The target was the bacterial sulfur carrier protein ThiS.

Target sequence: MKITLNGEPYETPGPLTVSALLARLEIDTRRVAVEHNLTVLKRATFETVEVREGDQVEIVNFVGGGSA

Starting nanobody, numbered sequentially along the chain: QVQLQESGGGLVQAGGSLRLSCTVSGRTFNVLTMGWFRQAAGKGREFVAAMNWIGGKTYHTDSVKGRFTISKDSAKNTMYLQMNSLKPEDTAVYYCAHSGSLSGVPRESEYDNWGQGTQVTVSS

Here is the predicted structure of the unmutated complex.
Amino acid sequence: MKITLNGEPYETPGPLTVSALLARLEIDTRRVAVEHNLTVLKRATFETVEVREGDQVEIVNFVGGGSA
Amino acid sequence: QVQLQESGGGLVQAGGSLRLSCTVSGRTFNVLTMGWFRQAAGKGREFVAAMNWIGGKTYHTDSVKGRFTISKDSAKNTMYLQMNSLKPEDTAVYYCAHSGSLSGVPRESEYDNWGQGTQVTVSS
């Protein structure tokens, strides 16, 4: 499966949830916001929203309250 | 914008150790990967190590594997490069940089901002 992740090609064995994608990337889910196909996801939906072939995913560094 | 400040360089005997620091400040939305590069006099800039800033995955070039360790302190917004068993060929200006790329090790052209550099000199 091929997607666009932060503007770059990214391949996985198949469809996976946003939470599984973040785990695969070894990302701390508490430090990021995620856009899936231009929609900002609520953190509660990370375990249910699936990433599929051709999707666009944007992951940004986002922790409330500054850059500490 | 993002500001990067290196520190910790200096003169050290071969076999010695140094720890470099890189403090990150400013608007950090696109600070997703952090890296260390170095440039010896008369040479091109070369990759040393990188880490996934919003996680924990790290990468090192083969020539420093087992001797250098990249790490971070998220509470202090600081990346470190622990350099052990230093050799004269490690002498260079060391730079930190950040990137919005998550695809493995970003190419040098994919880094958005660079620090001013800190000199490391290893004497025999």
């Amino acid at each position: 499966m091929k997607i666009t992740l932060n503007g770059e090609p990214y391949e996985t064995p198949g469809p996976l949830t946003v939470s599984a994608l973040l785990a695969r990337l070894e990302i701390d889910t508490r430090r990021v916001a995620v856009e899936h196909n231009l929609t900002v996801l609520k953190r509660a939906t990370f375990e249910t929203v699936e990433v599929r072939e051709g999707d666009q995913v944007e992951i940004v560094n986002f922790v409330g309250g500054g850059s500490a | 914008q993002v500001q990067l400040q290196e520190s910790g360089g200096g003169l050290v005997q071969a076999g010695g150790s140094l720890r470099l620091s890189c403090t990150v400040s400013g608007r950090t939305f696109n600070v997703l990967t952090m890296g260390w590069f170095r440039q010896a006099a008369g040479k091109g800039r070369e990759f040393v190590a990188a880490m996934n800033w919003i996680g924990g995955k790290t990468y090192h070039t083969d020539s420093v594997k087992g001797r250098f360790t990249i790490s971070k302190d998220s509470a202090k917004n600081t990346m470190y490069l622990q350099m052990n068993s230093l050799k004269p060929e490690d002498t260079a200006v060391y730079y930190c940089a950040h990137s919005g790329s998550l695809s493995g090790v970003p190419r040098e052209s994919e880094y958005d901002n660079w620090g001013q550099g800190t000199q490391v000199t290893v004497s025999s």

All structures and binding effects here were predicted by evaluating modelled interfaces, and none was measured.

Round 1 applied K57S+G100R+E110R to the starting binder, the initial reference. In CDR2, K57 lay against target E26. In CDR3, G100 grazed target N6, and E110 sat near the like-charged target E8. Predicted binding rose, and the variant became the reference. S57 hydrogen-bonded to E26, while R100 packed and hydrogen-bonded with N6 and formed a salt bridge to target E58. R110 replaced repulsion with a salt bridge to E8, which also gained a hydrogen bond from binder S101. Better charge matching probably helped, although no mutation could be credited individually.

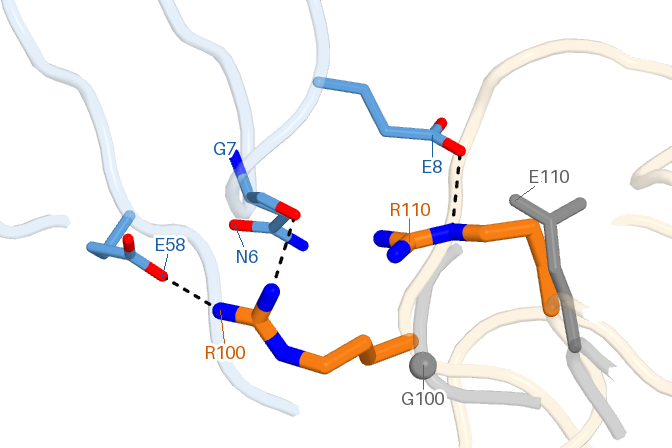
G100R and E110R near target N6, G7, E8 and E58, with old side chains in gray, new ones in orange and target residues in blue. Throughout, dashed lines are the polar contacts of just the one model drawn; the text goes by what most predictions agree on, which may be fewer bonds.

Round 2 made S57T, altering the binder serine that hydrogen-bonded to target E26. The mutation gave a severely compromised predicted affinity, and the model could not place the binder reliably. Threonine retains a hydroxyl, so its added methyl group may have crowded the site or turned that hydroxyl away. S57 was kept.

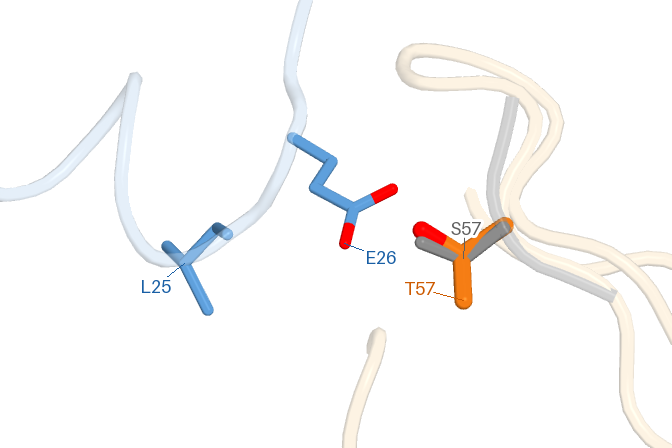
S57T laid onto the reference pose, beside target L25 and E26.

Round 3 combined N52G+R100W+S101T. Binder N52 hydrogen-bonded to the backbone of target L25, R100 engaged target N6 and E58, and S101 bonded to target E8. The variant's computed affinity came out far behind the reference, with no dependable binding geometry, and it was dropped. Glycine removed a side-chain amide and tryptophan removed a charge, both plausible costs, but the three effects could not be separated.

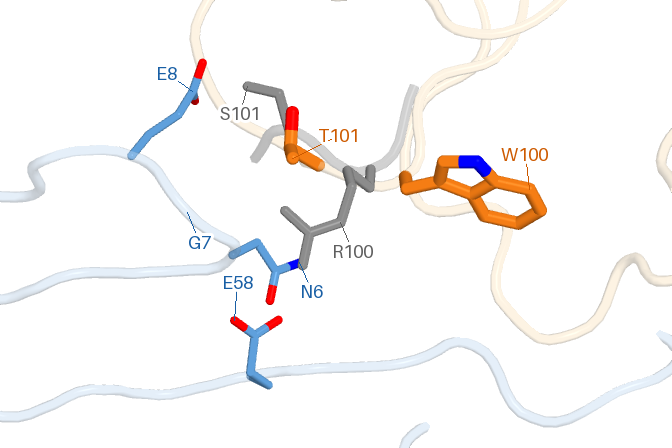
R100W and S101T laid onto the reference pose, near target N6, G7, E8 and E58.

Round 4 tested S101I, at the CDR3 residue that hydrogen-bonded to target E8. This variant was predicted to associate much less readily than the reference and was discarded. Its placement was uncertain, but isoleucine has no hydroxyl and would probably have put a bulky nonpolar group beside the carboxylate.

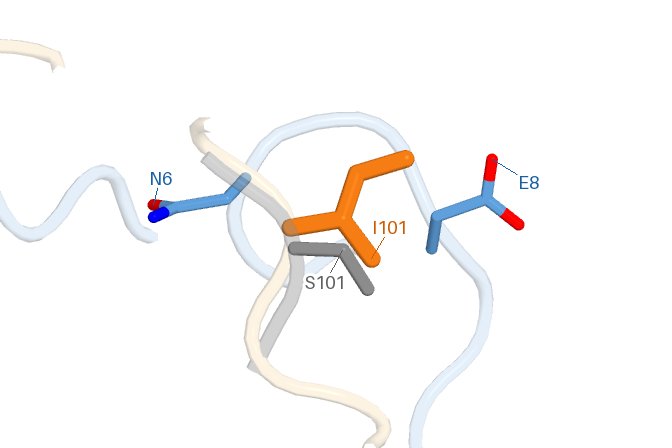
S101I with target N6 and E8.

Round 5 made I54V in CDR2. I54 packed against target I27, V32 and N61 and shared a backbone hydrogen bond with target D28. Modelled binding increased, and this became the reference. V54 preserved those contacts and added packing against target R31. Valine is also hydrophobic and branched but has one carbon fewer, which may have let the loop settle more snugly.

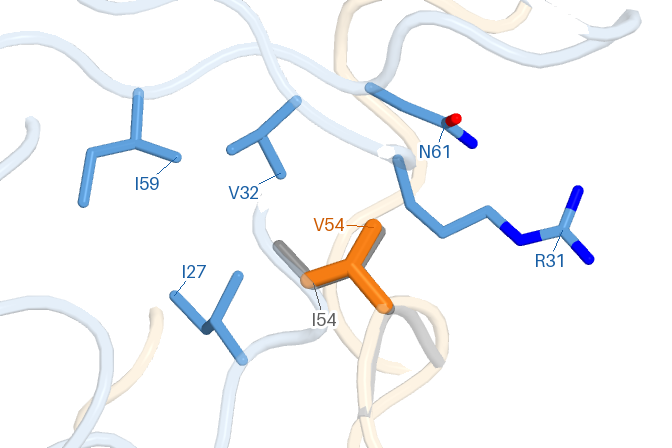
I54V among target I27, R31, V32, I59 and N61.

Round 6 introduced G55D at the next CDR2 position, where glycine only brushed target E26, I27 and D28. Predicted affinity was badly compromised, and no credible complex emerged. Aspartate would have brought negative charge close to two acidic target residues, and the loop may also have needed glycine's backbone freedom. G55 stayed.

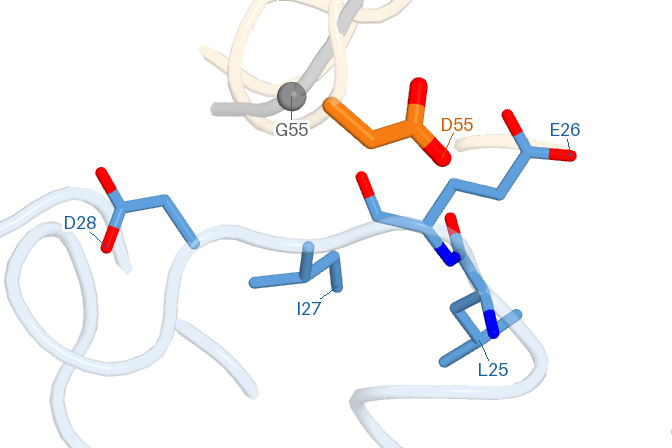
G55D laid onto the reference pose, next to target L25, E26, I27 and D28.

Round 7 combined G55W+S57T+L102I. Binder G55 skirted target E26 to D28, S57 bonded to E26, and L102 in CDR3 packed against target I27 and I59. In computed affinity the variant trailed the reference by a wide margin, lacked a reliable pose and was set aside. S57T had been enough to cause such a loss alone, so little could be learned about the other two mutations.

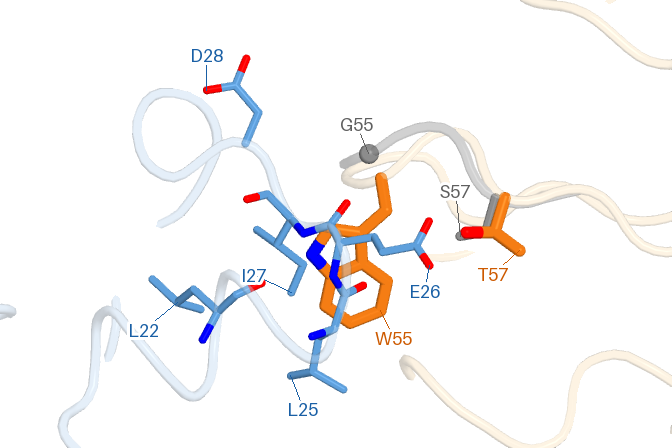
G55W and S57T laid onto the reference pose, near target L22, L25, E26, I27 and D28.

Round 8 made V31A in CDR1, where the valine's backbone hydrogen-bonded to target N61. The variant was expected to associate far less readily, with its position on the target unresolved, so V31 was retained. The contacts did not explain this, since alanine offers the same backbone groups. The valine side chain may have supported the loop's shape.

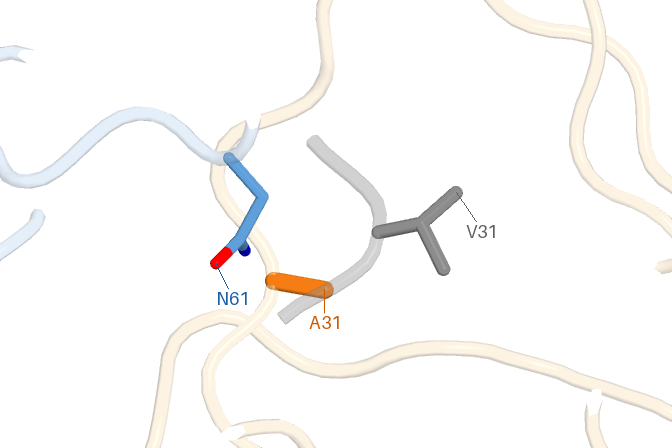
V31A beside target N61.

Round 9 tried V54F, at the binder valine that packed against target I27, R31, V32 and N61 and bonded to the backbone of D28. Predicted binding dropped steeply, and the model found no convincing arrangement. Taken with the gain from isoleucine to valine, this suggested a confined site with too little room for an aromatic ring. V54 remained.

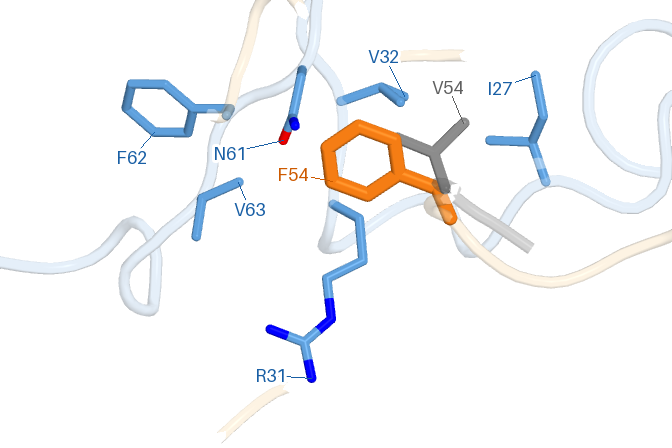
V54F laid onto the reference pose, among target I27, R31, V32, N61, F62 and V63.

Round 10 made F29L in CDR1. F29 shared a backbone hydrogen bond with target N61 and, in the starting design, had also rested on target F62. The mutation greatly weakened modelled affinity, left the pose in doubt and was not kept. Leucine can make the same backbone bond, so the ring probably mattered, either for packing or for holding CDR1 in shape.

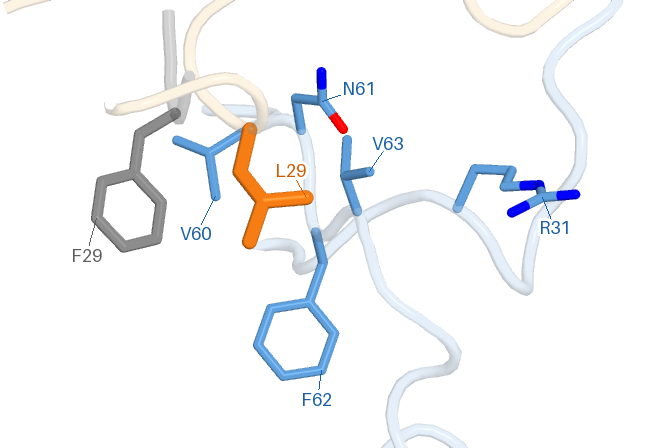
F29L laid onto the reference pose, near target R31, V60, N61, F62 and V63.

Round 11 tested S57N, again at the binder's hydrogen bond to target E26. Set against the reference, predicted affinity came out far behind, without a trustworthy pose, and serine stayed. Asparagine, like threonine, can donate a hydrogen bond, so that ability was apparently insufficient. Serine's small size and particular geometry probably counted too.

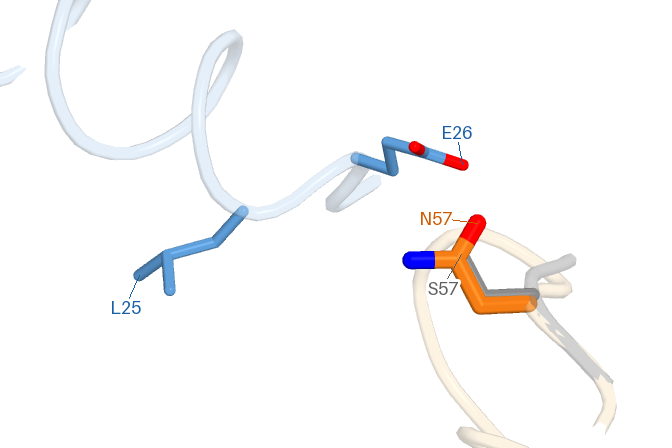
S57N laid onto the reference pose, beside target L25 and E26.

Round 12 made S103T in CDR3, where the serine had only glancing contact with target E8. The variant was predicted to associate more readily and became the reference. T103 hydrogen-bonded to E8 and packed against target Y10, while binder F29 regained its contact with target F62. Threonine plausibly suited this spot by offering a hydroxyl to the acid and a methyl group to the aromatic ring.

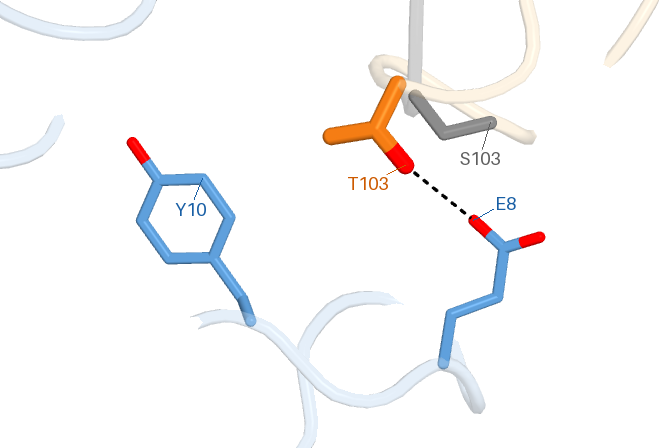
S103T with target E8 and Y10.

Round 13 tried S101K, replacing the binder serine bonded to target E8. Computed binding fell sharply, no reliable complex was obtained, and the mutation was dropped. Lysine's charge should complement glutamate, but with isoleucine also poorly tolerated here, the likelier requirement was a short side chain that fitted close to E8.

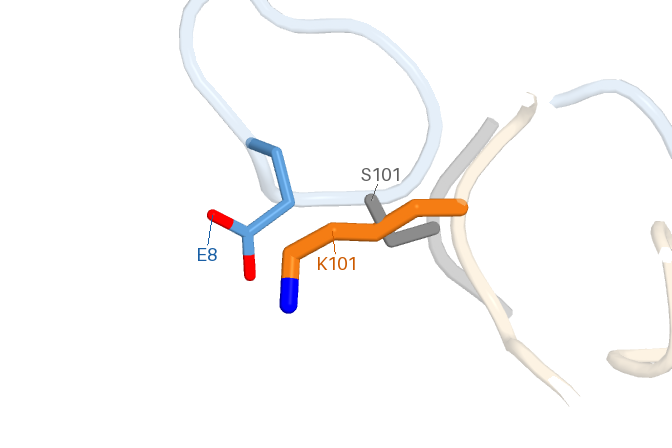
S101K beside target E8.

Round 14 made T28L in CDR1, where the threonine's backbone hydrogen-bonded to target N61. Predicted affinity was essentially conserved, and the reference was left unchanged. L28 made the same bond and added no other contact, which suggested that this side chain contributed little to the interface.

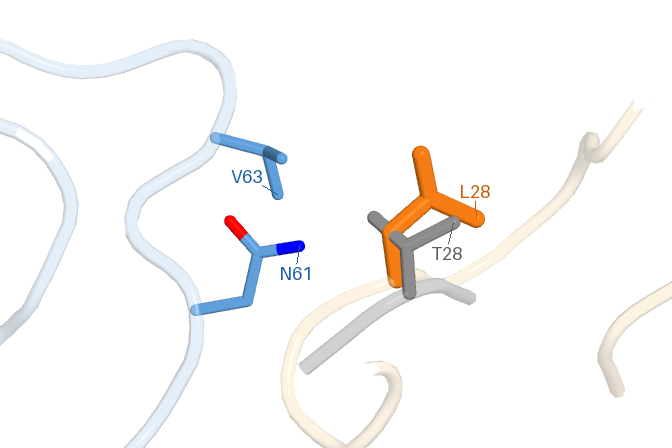
T28L near target N61 and V63.

Round 15 tested N30L, at a CDR1 residue that only lightly touched target V60. The variant's modelled affinity came out behind the reference, so N30 was kept. L30 made no lasting target contact, binder F29 lost its packing on target F62, and binder R100 lost its hydrogen bond to the backbone of target N6. The asparagine may therefore have helped indirectly, by positioning the binding loops.

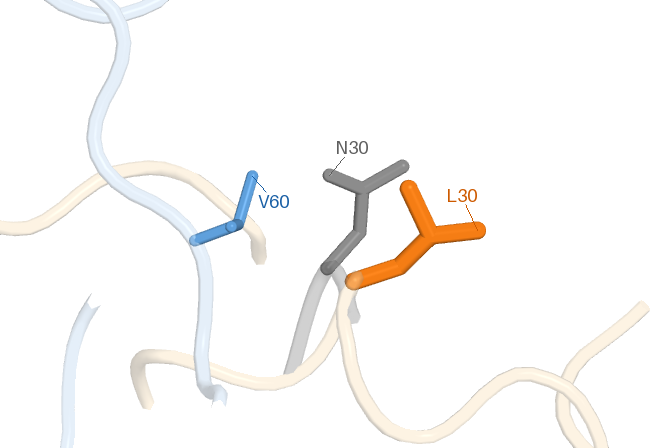
N30L near target V60.

Round 16 combined F29I+L32A+V54I. Binder F29 packed on target V60 and F62 and bonded to the N61 backbone, L32 covered target I59, V60 and N61, and V54 occupied the site around target I27 and V32. The variant was predicted to associate far less readily, could not be placed with certainty and was discarded. Reduced hydrophobic packing in CDR1 was a plausible cause, and V54I undid an earlier gain, but their shares of the loss were unknown.

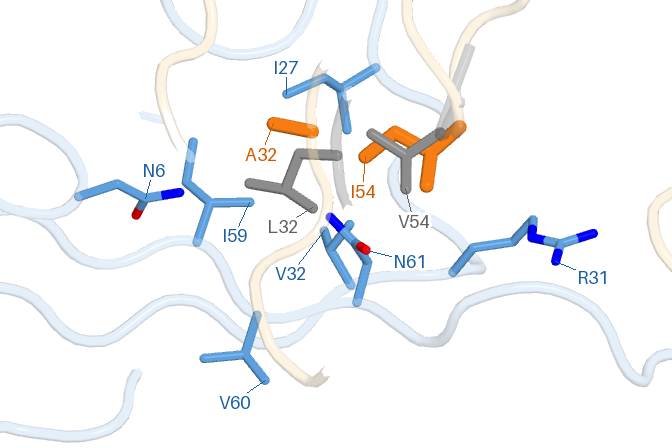
V54I and L32A among target N6, I27, R31, V32, I59, V60 and N61.

Round 17 applied G55I+S101R+L102I. Binder G55 lay lightly against target E26 to D28, S101 bonded to target E8, and L102 packed on target I27. Expected binding dropped heavily, with no well-defined pose, and the reference stood. Larger side chains at binder positions 55 and 101 had already fared poorly in single mutants, so either could have been responsible. The effect of L102I itself remained unknown.

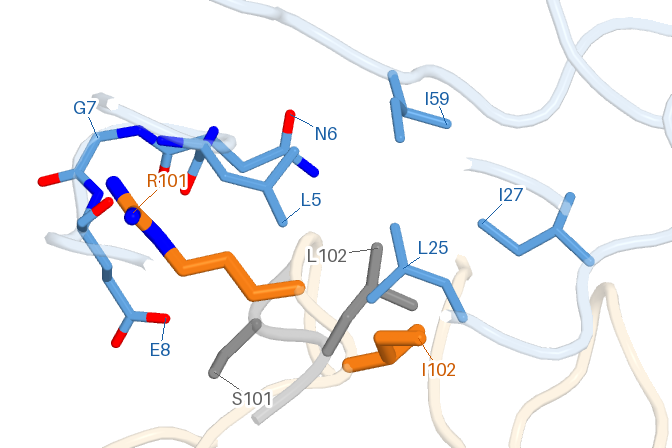
L102I and S101R laid onto the reference pose, near target L5, N6, G7, E8, L25, I27 and I59.

Round 18 made L102V, at the CDR3 leucine that packed on target I27. The mutation gave an improved predicted affinity and was carried forward. V102 kept I27 and also packed against target L5 and L25. The shorter side chain probably seated more fully in this hydrophobic patch.

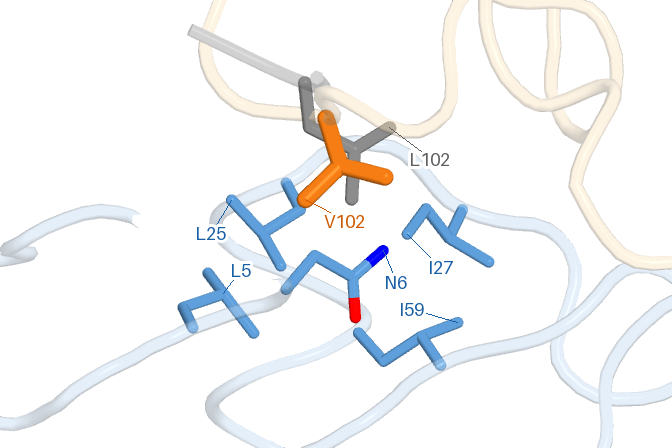
L102V among target L5, N6, L25, I27 and I59.

The best design was the round 18 variant, carrying I54V+K57S+G100R+L102V+S103T+E110R. Its modelled interface was well defined, and it was predicted to bind far better than the starting nanobody.

Best design: QVQLQESGGGLVQAGGSLRLSCTVSGRTFNVLTMGWFRQAAGKGREFVAAMNWVGGSTYHTDSVKGRFTISKDSAKNTMYLQMNSLKPEDTAVYYCAHSRSVTGVPRESRYDNWGQGTQVTVSS

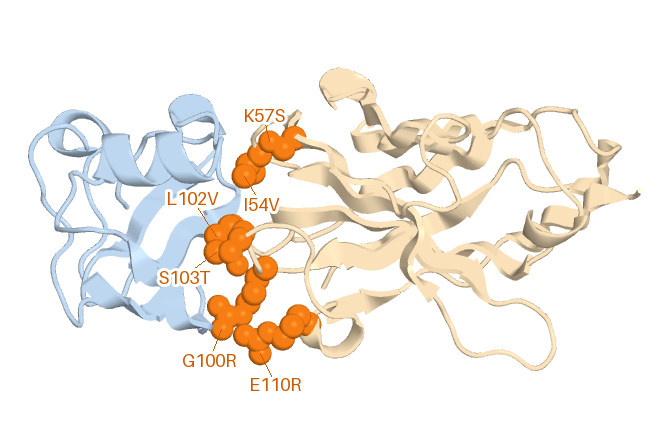
The whole final complex, with the target in pale blue, the binder in pale orange and side chains that differ from the start as orange spheres.

The predictions favored compact hydrophobic side chains on either side of target I27. Binder V54 fitted against I27, R31, V32 and N61, and binder V102 against L5, L25 and I27. In both places valine outdid a larger aliphatic residue.

The target's acidic residues were best met by arginine at binder positions 100 and 110, reaching E58 and E8, and by serine at 57 and 101, bonding to E26 and E8. The arginines and S57 arrived together, so their separate value was not established. Threonine was preferred at binder 103, where the final model retained its packing on target Y10 but not its bond to E8. Binder N52 anchored CDR2 to the backbone of target L25 and E26.

CDR1 held target N61 through the backbone of binder residues 28, 29 and 31, with F29 and L32 packing on target V60. The predictions favored keeping F29, N30 and V31, whereas position 28 accepted leucine. One possible liability went untested: framework K72 of the binder lay near the like-charged target R31.

Above all, the predictions argued against added bulk in close quarters. That meant avoiding an aromatic ring at binder 54, keeping glycine at 55 and leaving the serines at 57 and 101 in place, even when a replacement offered a hydrogen-bond donor or a complementary charge.